# Redesigning a minibinder against archaeal Rpo11

The target was Rpo11, a subunit of the archaeal DNA-directed RNA polymerase. Its binding site ran along a beta strand and the neighbouring helix.

Target sequence: MELRVLEYTGKKLKFQILGEDHTFANILRKELWQDKNTKLAGYNLEHSLITAPNFVLETDGKDAKDVMEKAIQRLKKLNENLLTNLKKLF

Starting binder, 93 residues: DDRYDYVLRLRLPKDGTEPELRDLTAQEVLEAVKEFIKQHPDAEKVLIEIEGQVSDEIVEEIVEFAKQMGVKEVTIEMYDPDEGFRHYQYRLN

A model of the two together, with the target as the first chain:
């Protein structure tokens, strides 16, 4: 996976997610939406072998890079929690 | 939480096919969404699912109309396995 920044202006961040499809982009969108500072979260994936998801995040009150980083940290914690809960079953 | 007060599902014809009875043009999609929102003045969270694609300009018109009508959140999903996936959520003030 590689990120290509298309636009960054503090409260707006647009980038491509190279090597991923709508599944990863949708997980990221859903997690970003949990932050109340998120005004717009979405992606566009044209159905083509050569395209990647074009992602947009707009925020209010906070820098979009900070909102993105916090969302990714929450996803990391979700994976850790899943592993911990799985170990409790066995 | 992704729960919605209302969900509207619409379909456009695929390129190169005959329209079916429930197929809408892009302009008819816009008008159907506007009418739906007007009929539900209590709606706060609305999902609009589109089988097919509409332009960014039509998406912008939908979002602006929803904002004018007091909708707090709009989710627009456009899904066609042959033509692509688009998914946007808007928090409206």
């Amino acid at each position: 996976m590689e990120l290509r920044v298309l636009e960054y202006t503090g409260k707006k961040l647009k980038f491509q997610i190279l090597g991923e499809d709508h599944t990863f982009a949708n997980i990221l969108r859903k997690e970003l939406w949990q932050d109340k500072n998120t005004k717009l979260a979405g992606y566009n994936l044209e159905h083509s072998l050569i395209t990647a998801p074009n992602f947009v995040l707009e925020t209010d009150g906070k820098d979009a890079k900070d909102v993105m980083e916090k969302a990714i940290q929450r996803l990391k914690k979700l994976n850790e929690n899943l592993l911990t809960n799985l170990k409790k079953l066995f | 939480d992704d729960r919605y007060d209302y969900v509207l599902r619409l379909r456009l014809p695929k390129d190169g096919t005959e329209p079916e009875l429930r197929d809408l043009t892009a302009q008819e999609v816009l008008e159907a969404v506007k009418e739906f929102i007007k009929q539900h003045p209590d709606a706060e969270k609305v999902l609009i699912e589109i089988e097919g694609q509409v332009s960014d300009e039509i998406v912008e018109e939908i979002v602006e109309f929803a904002k004018q009508m007091g909708v707090k959140e709009v989710t627009i999903e456009m899904y066609d396995p042959d033509e692509g996936f688009r998914h946007y959520q808007y928090r409206l003030n």

The binder's fourth strand paired with the target's strand, with binder Phe85, His87, Gln89 and Arg91 forming backbone hydrogen bonds to target Leu45, Tyr43, Ala41 and Lys39, respectively. All structures and outcomes here were computed, and none was tested experimentally. Each round made replacements in the current lead, the best binder so far, beginning with the starting design.

Round 1. F85R+R91K replaced the phenylalanine resting on target His22 and the arginine that lay against target Trp33 and Lys39 and hydrogen-bonded to the Thr38 backbone. For this pair, predicted binding was lower. No reliable bound structure emerged, and the loss could have come from either the missing ring or lysine's shorter reach.

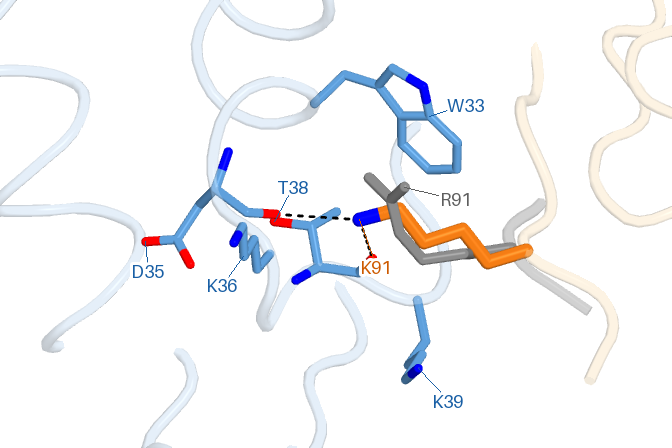
R91K beside target Trp33, Thr38 and Lys39, with the old side chain gray, the new one orange and target residues blue. The close-ups each come from a single predicted structure, whose polar contacts are dashed; the description keeps to bonds found in a majority of the models.

Round 2. H87Y+Y88T changed the histidine hydrogen-bonded to target Asn26 and Arg29 and the tyrosine covering target Leu40, Gly42, Tyr43 and Val56. On this prediction, the pair would make binding weaker. The binder's placement became uncertain, perhaps because threonine covered too little surface or the new tyrosine crowded its site.

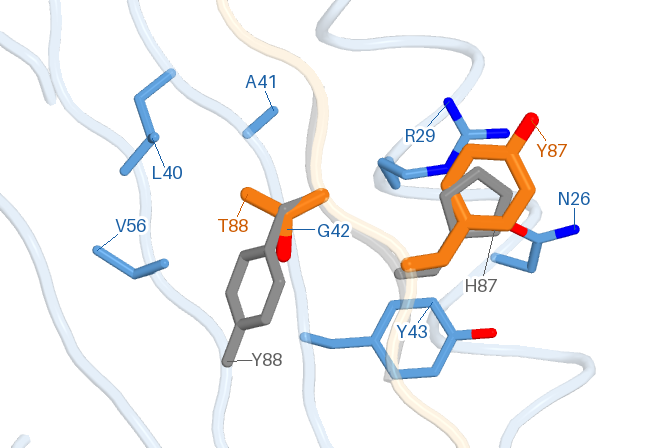
H87Y+Y88T among target Asn26, Arg29, Leu40, Tyr43 and Val56.

Round 3. H87W+Q89I altered the same histidine and the glutamine that hydrogen-bonded to target Arg29 and leaned on Trp33. With both included, the binder was expected to fall far short of the current lead. It had no dependable bound position. Tryptophan may have been too bulky, and isoleucine's side chain could not hydrogen-bond to the arginine.

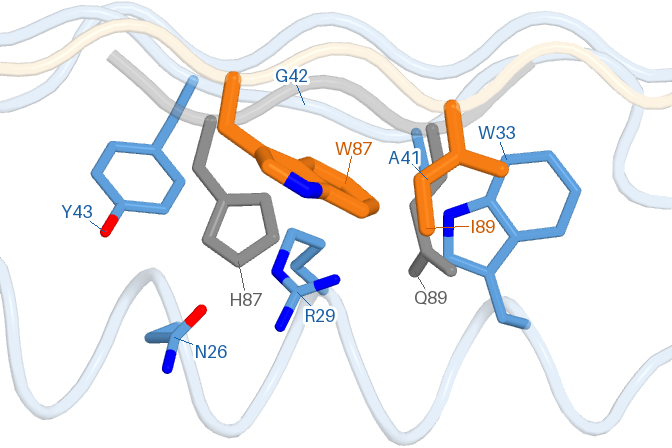
H87W+Q89I with target Asn26, Arg29, Trp33 and Tyr43.

Round 4. E83Q+R91Q replaced a glutamate that grazed target Glu46 and His47, along with the arginine on target Trp33. For these replacements, computed binding was much lower. The complex was poorly defined, but losing the arginine, which had the more substantial contacts, seemed the likelier cause.

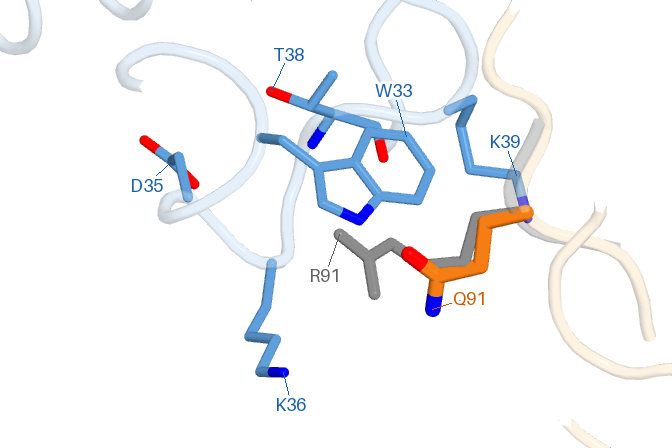
R91Q, overlaid on the earlier design's pose, near target Trp33, Thr38 and Lys39.

Round 5. Y90A+R91H removed the tyrosine lying on target Leu40 and again changed the arginine beside target Trp33. The prediction was for far weaker binding. No trustworthy arrangement was found, possibly because the shorter side chains left this end of the strand poorly anchored.

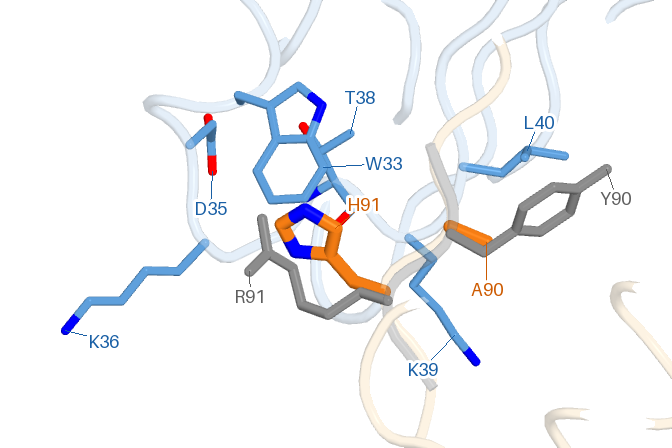
Y90A+R91H with target Trp33, Lys39 and Leu40.

Round 6. D2F+F85Y changed a loop aspartate that brushed target Lys30 and the phenylalanine on target His22. With these included, the binder was predicted to track the current lead closely, and neither was kept. Binder Phe2 made no lasting contact, while Tyr85 preserved the packing and backbone bond, suggesting that its hydroxyl added little.

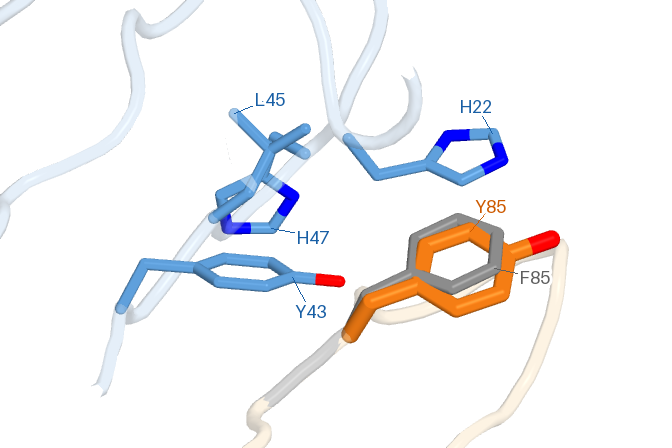
F85Y near target His22, Tyr43 and Leu45.

Round 7. P81N+Q89I replaced a proline at the fringe of target His47 and the glutamine bonded to target Arg29. For this pair, modelled binding was much lower, and the binder could not be placed reliably. Q89I had now appeared in two large losses, hinting that binder position 89 needed a polar group, although it was never tested alone.

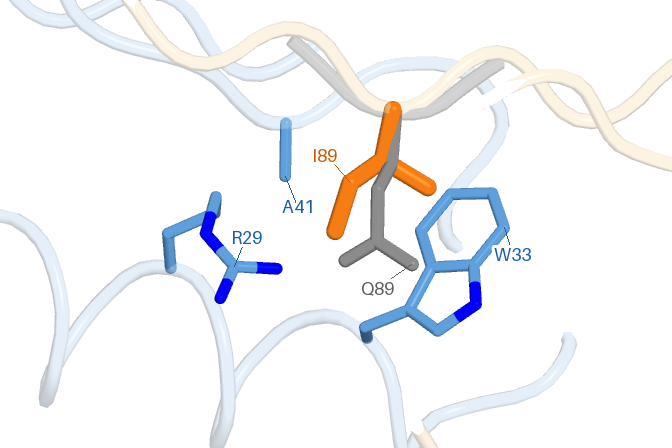
Q89I, overlaid on the earlier design's pose, with target Arg29, Trp33 and Ala41.

Round 8. G84N+Y90F changed a glycine skimming target Leu45, Glu46 and His47, and the tyrosine on target Leu40. On this prediction, binding would be about the same, so the current lead stayed. Binder Asn84 hydrogen-bonded to the target His47 backbone without evident benefit. Binder Phe90 still covered target Leu40, so the ring probably mattered more than the hydroxyl.

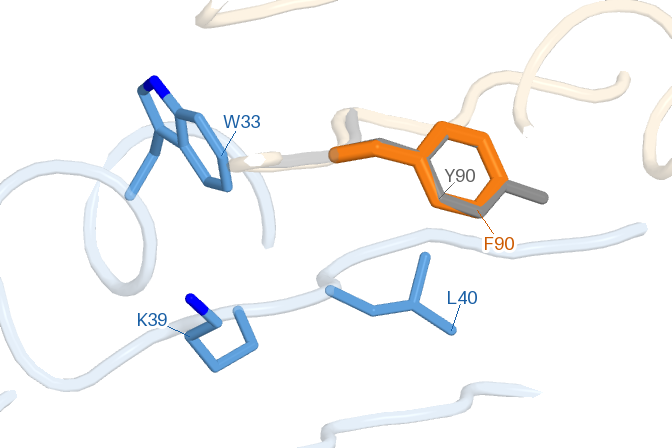
Y90F near target Trp33, Lys39 and Leu40.

Round 9. F36M+Q89D replaced a helix phenylalanine with no stable target contact and the glutamine touching target Arg29 and Trp33. With both included, the binder was predicted to outbind the current lead, and it took over that role. Binder Asp89 lay against both target residues and formed a salt bridge with Arg29. Binder Glu77 also bridged to that arginine, and binder Phe85 and His87 gained contacts with target Tyr43. Since binder Met36 stayed off the interface, charge pairing was the likelier explanation.

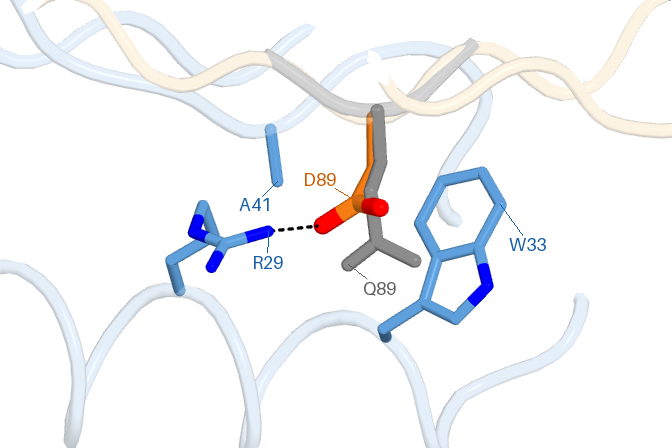
Q89D with target Arg29, Trp33 and Ala41.

Round 10. E77H+R91I changed the glutamate newly bridged to target Arg29 and the arginine bonded to the backbone of target Trp33 and Thr38. For this pair, predicted binding was far lower. No clear complex formed, and the loss of either polar interaction could have been responsible.

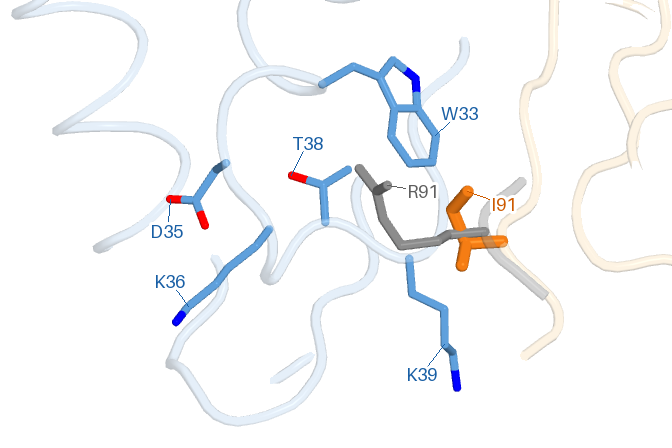
R91I beside target Trp33, Thr38 and Lys39.

Round 11. R3H+L92H replaced a loop arginine lightly touching target Trp33 and a leucine with no persistent contact. As modelled, the pair would make binding weaker. Neither histidine engaged the target, but binder Arg91 lost its packing against target Lys39, perhaps disturbed by the change next door.

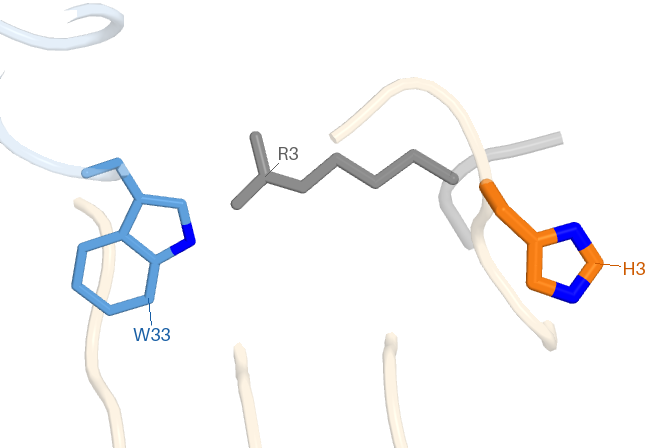
R3H near target Trp33.

Round 12. V54I+H87I changed a loop valine outside the interface and the histidine then hydrogen-bonded to target Asn26 and Tyr43. Carrying both, the binder was expected to outbind the current lead, and it was kept. Binder Ile54 made no steady contact, while Ile87 sat against target Arg29 and Tyr43 and retained the backbone pairing. The histidine's side-chain hydrogen bonds were gone, as were binder Glu77's salt bridge and Phe85's contact with target Tyr43, so contacts alone did not explain the gain. Isoleucine favors beta strands and may have fitted better than the larger tyrosine or tryptophan.

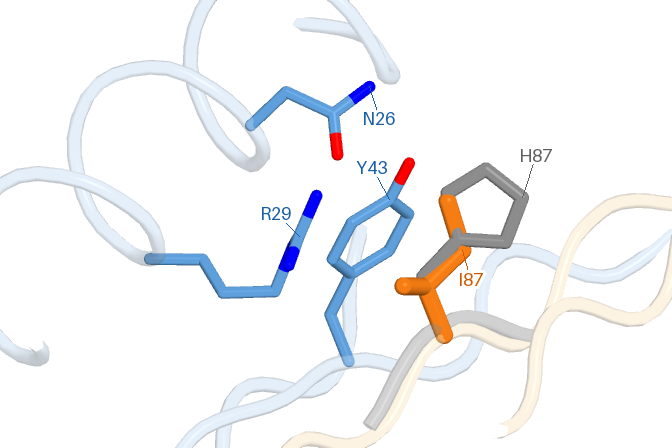
H87I with target Asn26, Arg29 and Tyr43.

Round 13. D89E+Y90V lengthened the aspartate paired with target Arg29 and shrank the tyrosine on target Leu40. For these replacements, computed binding was much lower, with no credible bound structure. The charge was conserved, so glutamate's extra length or the missing ring, as in round 5, may have been the cause.

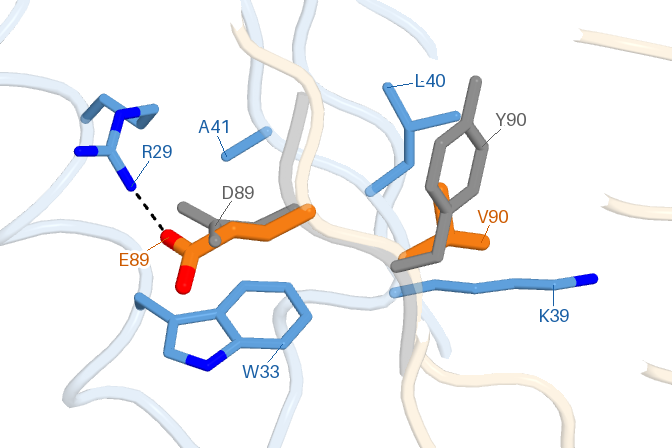
D89E+Y90V with target Arg29, Trp33 and Leu40.

Round 14. K14R+R86S replaced a loop lysine that did not engage the target and the arginine resting on target Asn44. On this prediction, the pair would make binding stronger, and both were carried forward. Binder Arg14 stayed off the interface, Ser86 still met target Asn44, and binder Phe85 regained target Tyr43. The smaller side chain may have let the strands settle together.

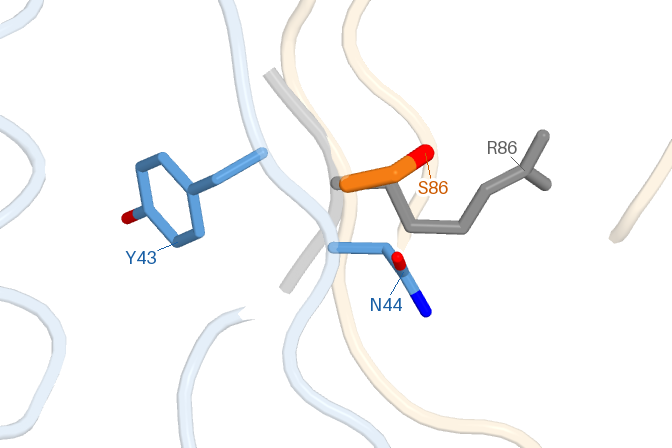
R86S beside target Tyr43 and Asn44.

Round 15. D82R+Y88L changed an aspartate grazing target His47 and the tyrosine spanning target Leu40, Gly42, Tyr43 and Val56. With these included, the binder was predicted to underperform the current lead. Binder Leu88 reached only target Leu40 and Gly42, binder Arg82 found no partner, and binder Asp89 lost its packing against target Arg29. Leucine, like threonine earlier, probably covered too little of this patch.

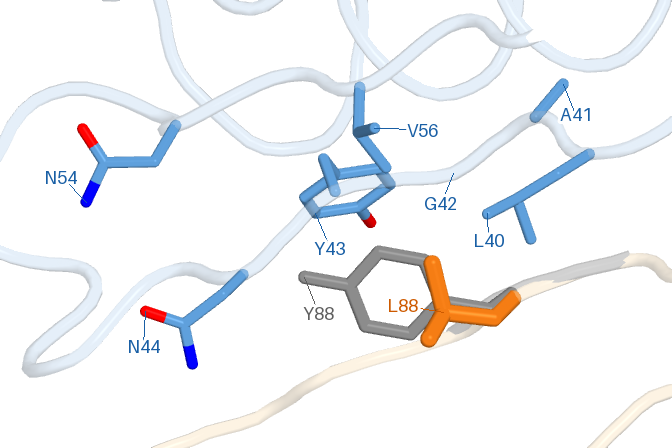
Y88L with target Leu40, Gly42, Tyr43 and Val56.

Round 16. R3M+S86N replaced an arginine near the like-charged target Arg29 and the serine on target Asn44. For this pair, predicted binding was lower, despite removal of a possible repulsion. Binder Met3 made no stable contact and Asn86 still touched target Asn44, leaving the loss unexplained by contacts.

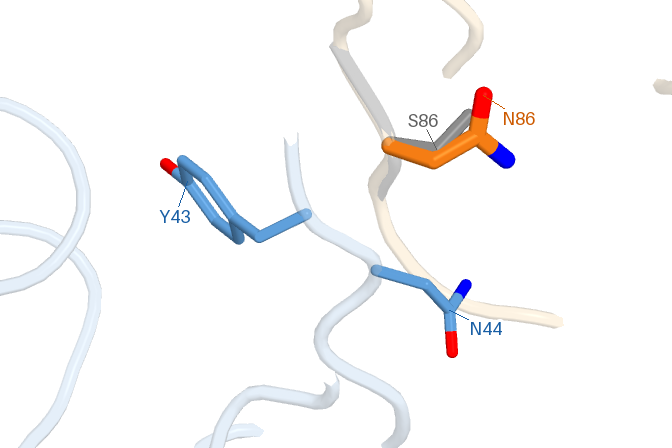
S86N beside target Tyr43 and Asn44.

Round 17. D82G+R91Y changed the aspartate near target His47 and the arginine now hydrogen-bonded to the backbone of target Trp33, Asp35 and Thr38. The prediction was for weaker binding. Binder Gly82 still brushed target His47, and binder Tyr91 kept the packing and strand pairing but lost those side-chain hydrogen bonds. Arginine's ability to reach several backbone carbonyls may explain why every replacement here accompanied a loss.

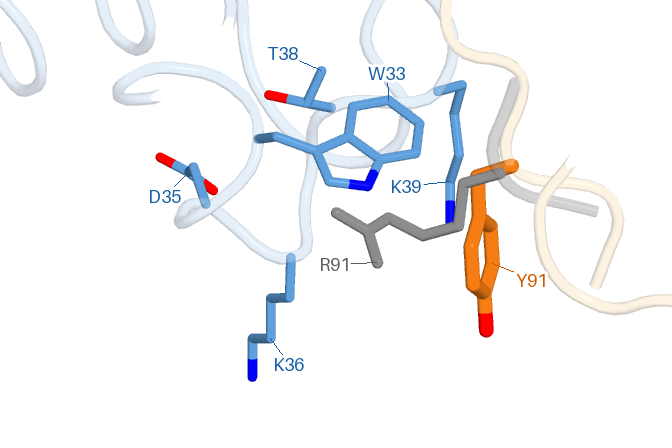
R91Y with target Trp33, Asp35, Thr38 and Lys39.

The best design came from round 14 and carried K14R+F36M+V54I+R86S+H87I+Q89D. It was predicted to bind far better than the starting design, with a confidently modelled interface.

Final binder: DDRYDYVLRLRLPRDGTEPELRDLTAQEVLEAVKEMIKQHPDAEKVLIEIEGQISDEIVEEIVEFAKQMGVKEVTIEMYDPDEGFSIYDYRLN

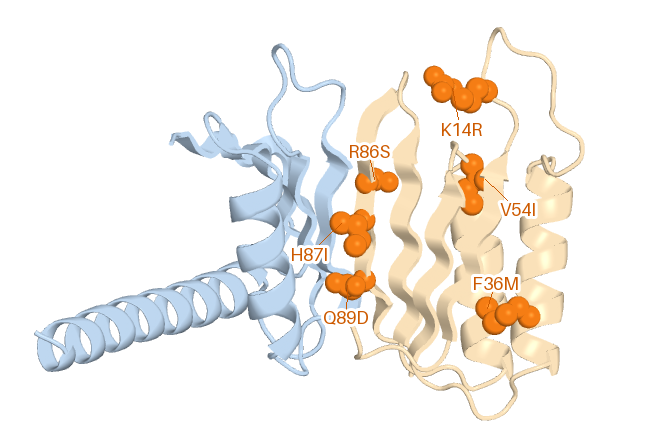
The final complex, with the target pale blue, the binder pale orange and side chains that differ from the start as orange spheres.

Overall, the predictions favored a binder strand, positions 85 to 91, paired with the target's backbone. Because replacements came in pairs, each side-chain preference remained an inference. On one face, the favored binder residues were an aromatic ring at 85 against target His22, isoleucine at 87 against target Arg29 and Tyr43, aspartate at 89 to bridge to Arg29, and arginine at 91 to lie on target Trp33 and bond to the nearby backbone. On the other, they were a small serine at 86 beside target Asn44, tyrosine at 88 reaching target Val56, and tyrosine or phenylalanine at 90 over target Leu40. The predictions argued against large rings at binder position 87, smaller side chains at 88 or 90, isoleucine or glutamate at 89, and giving up the arginine at 91.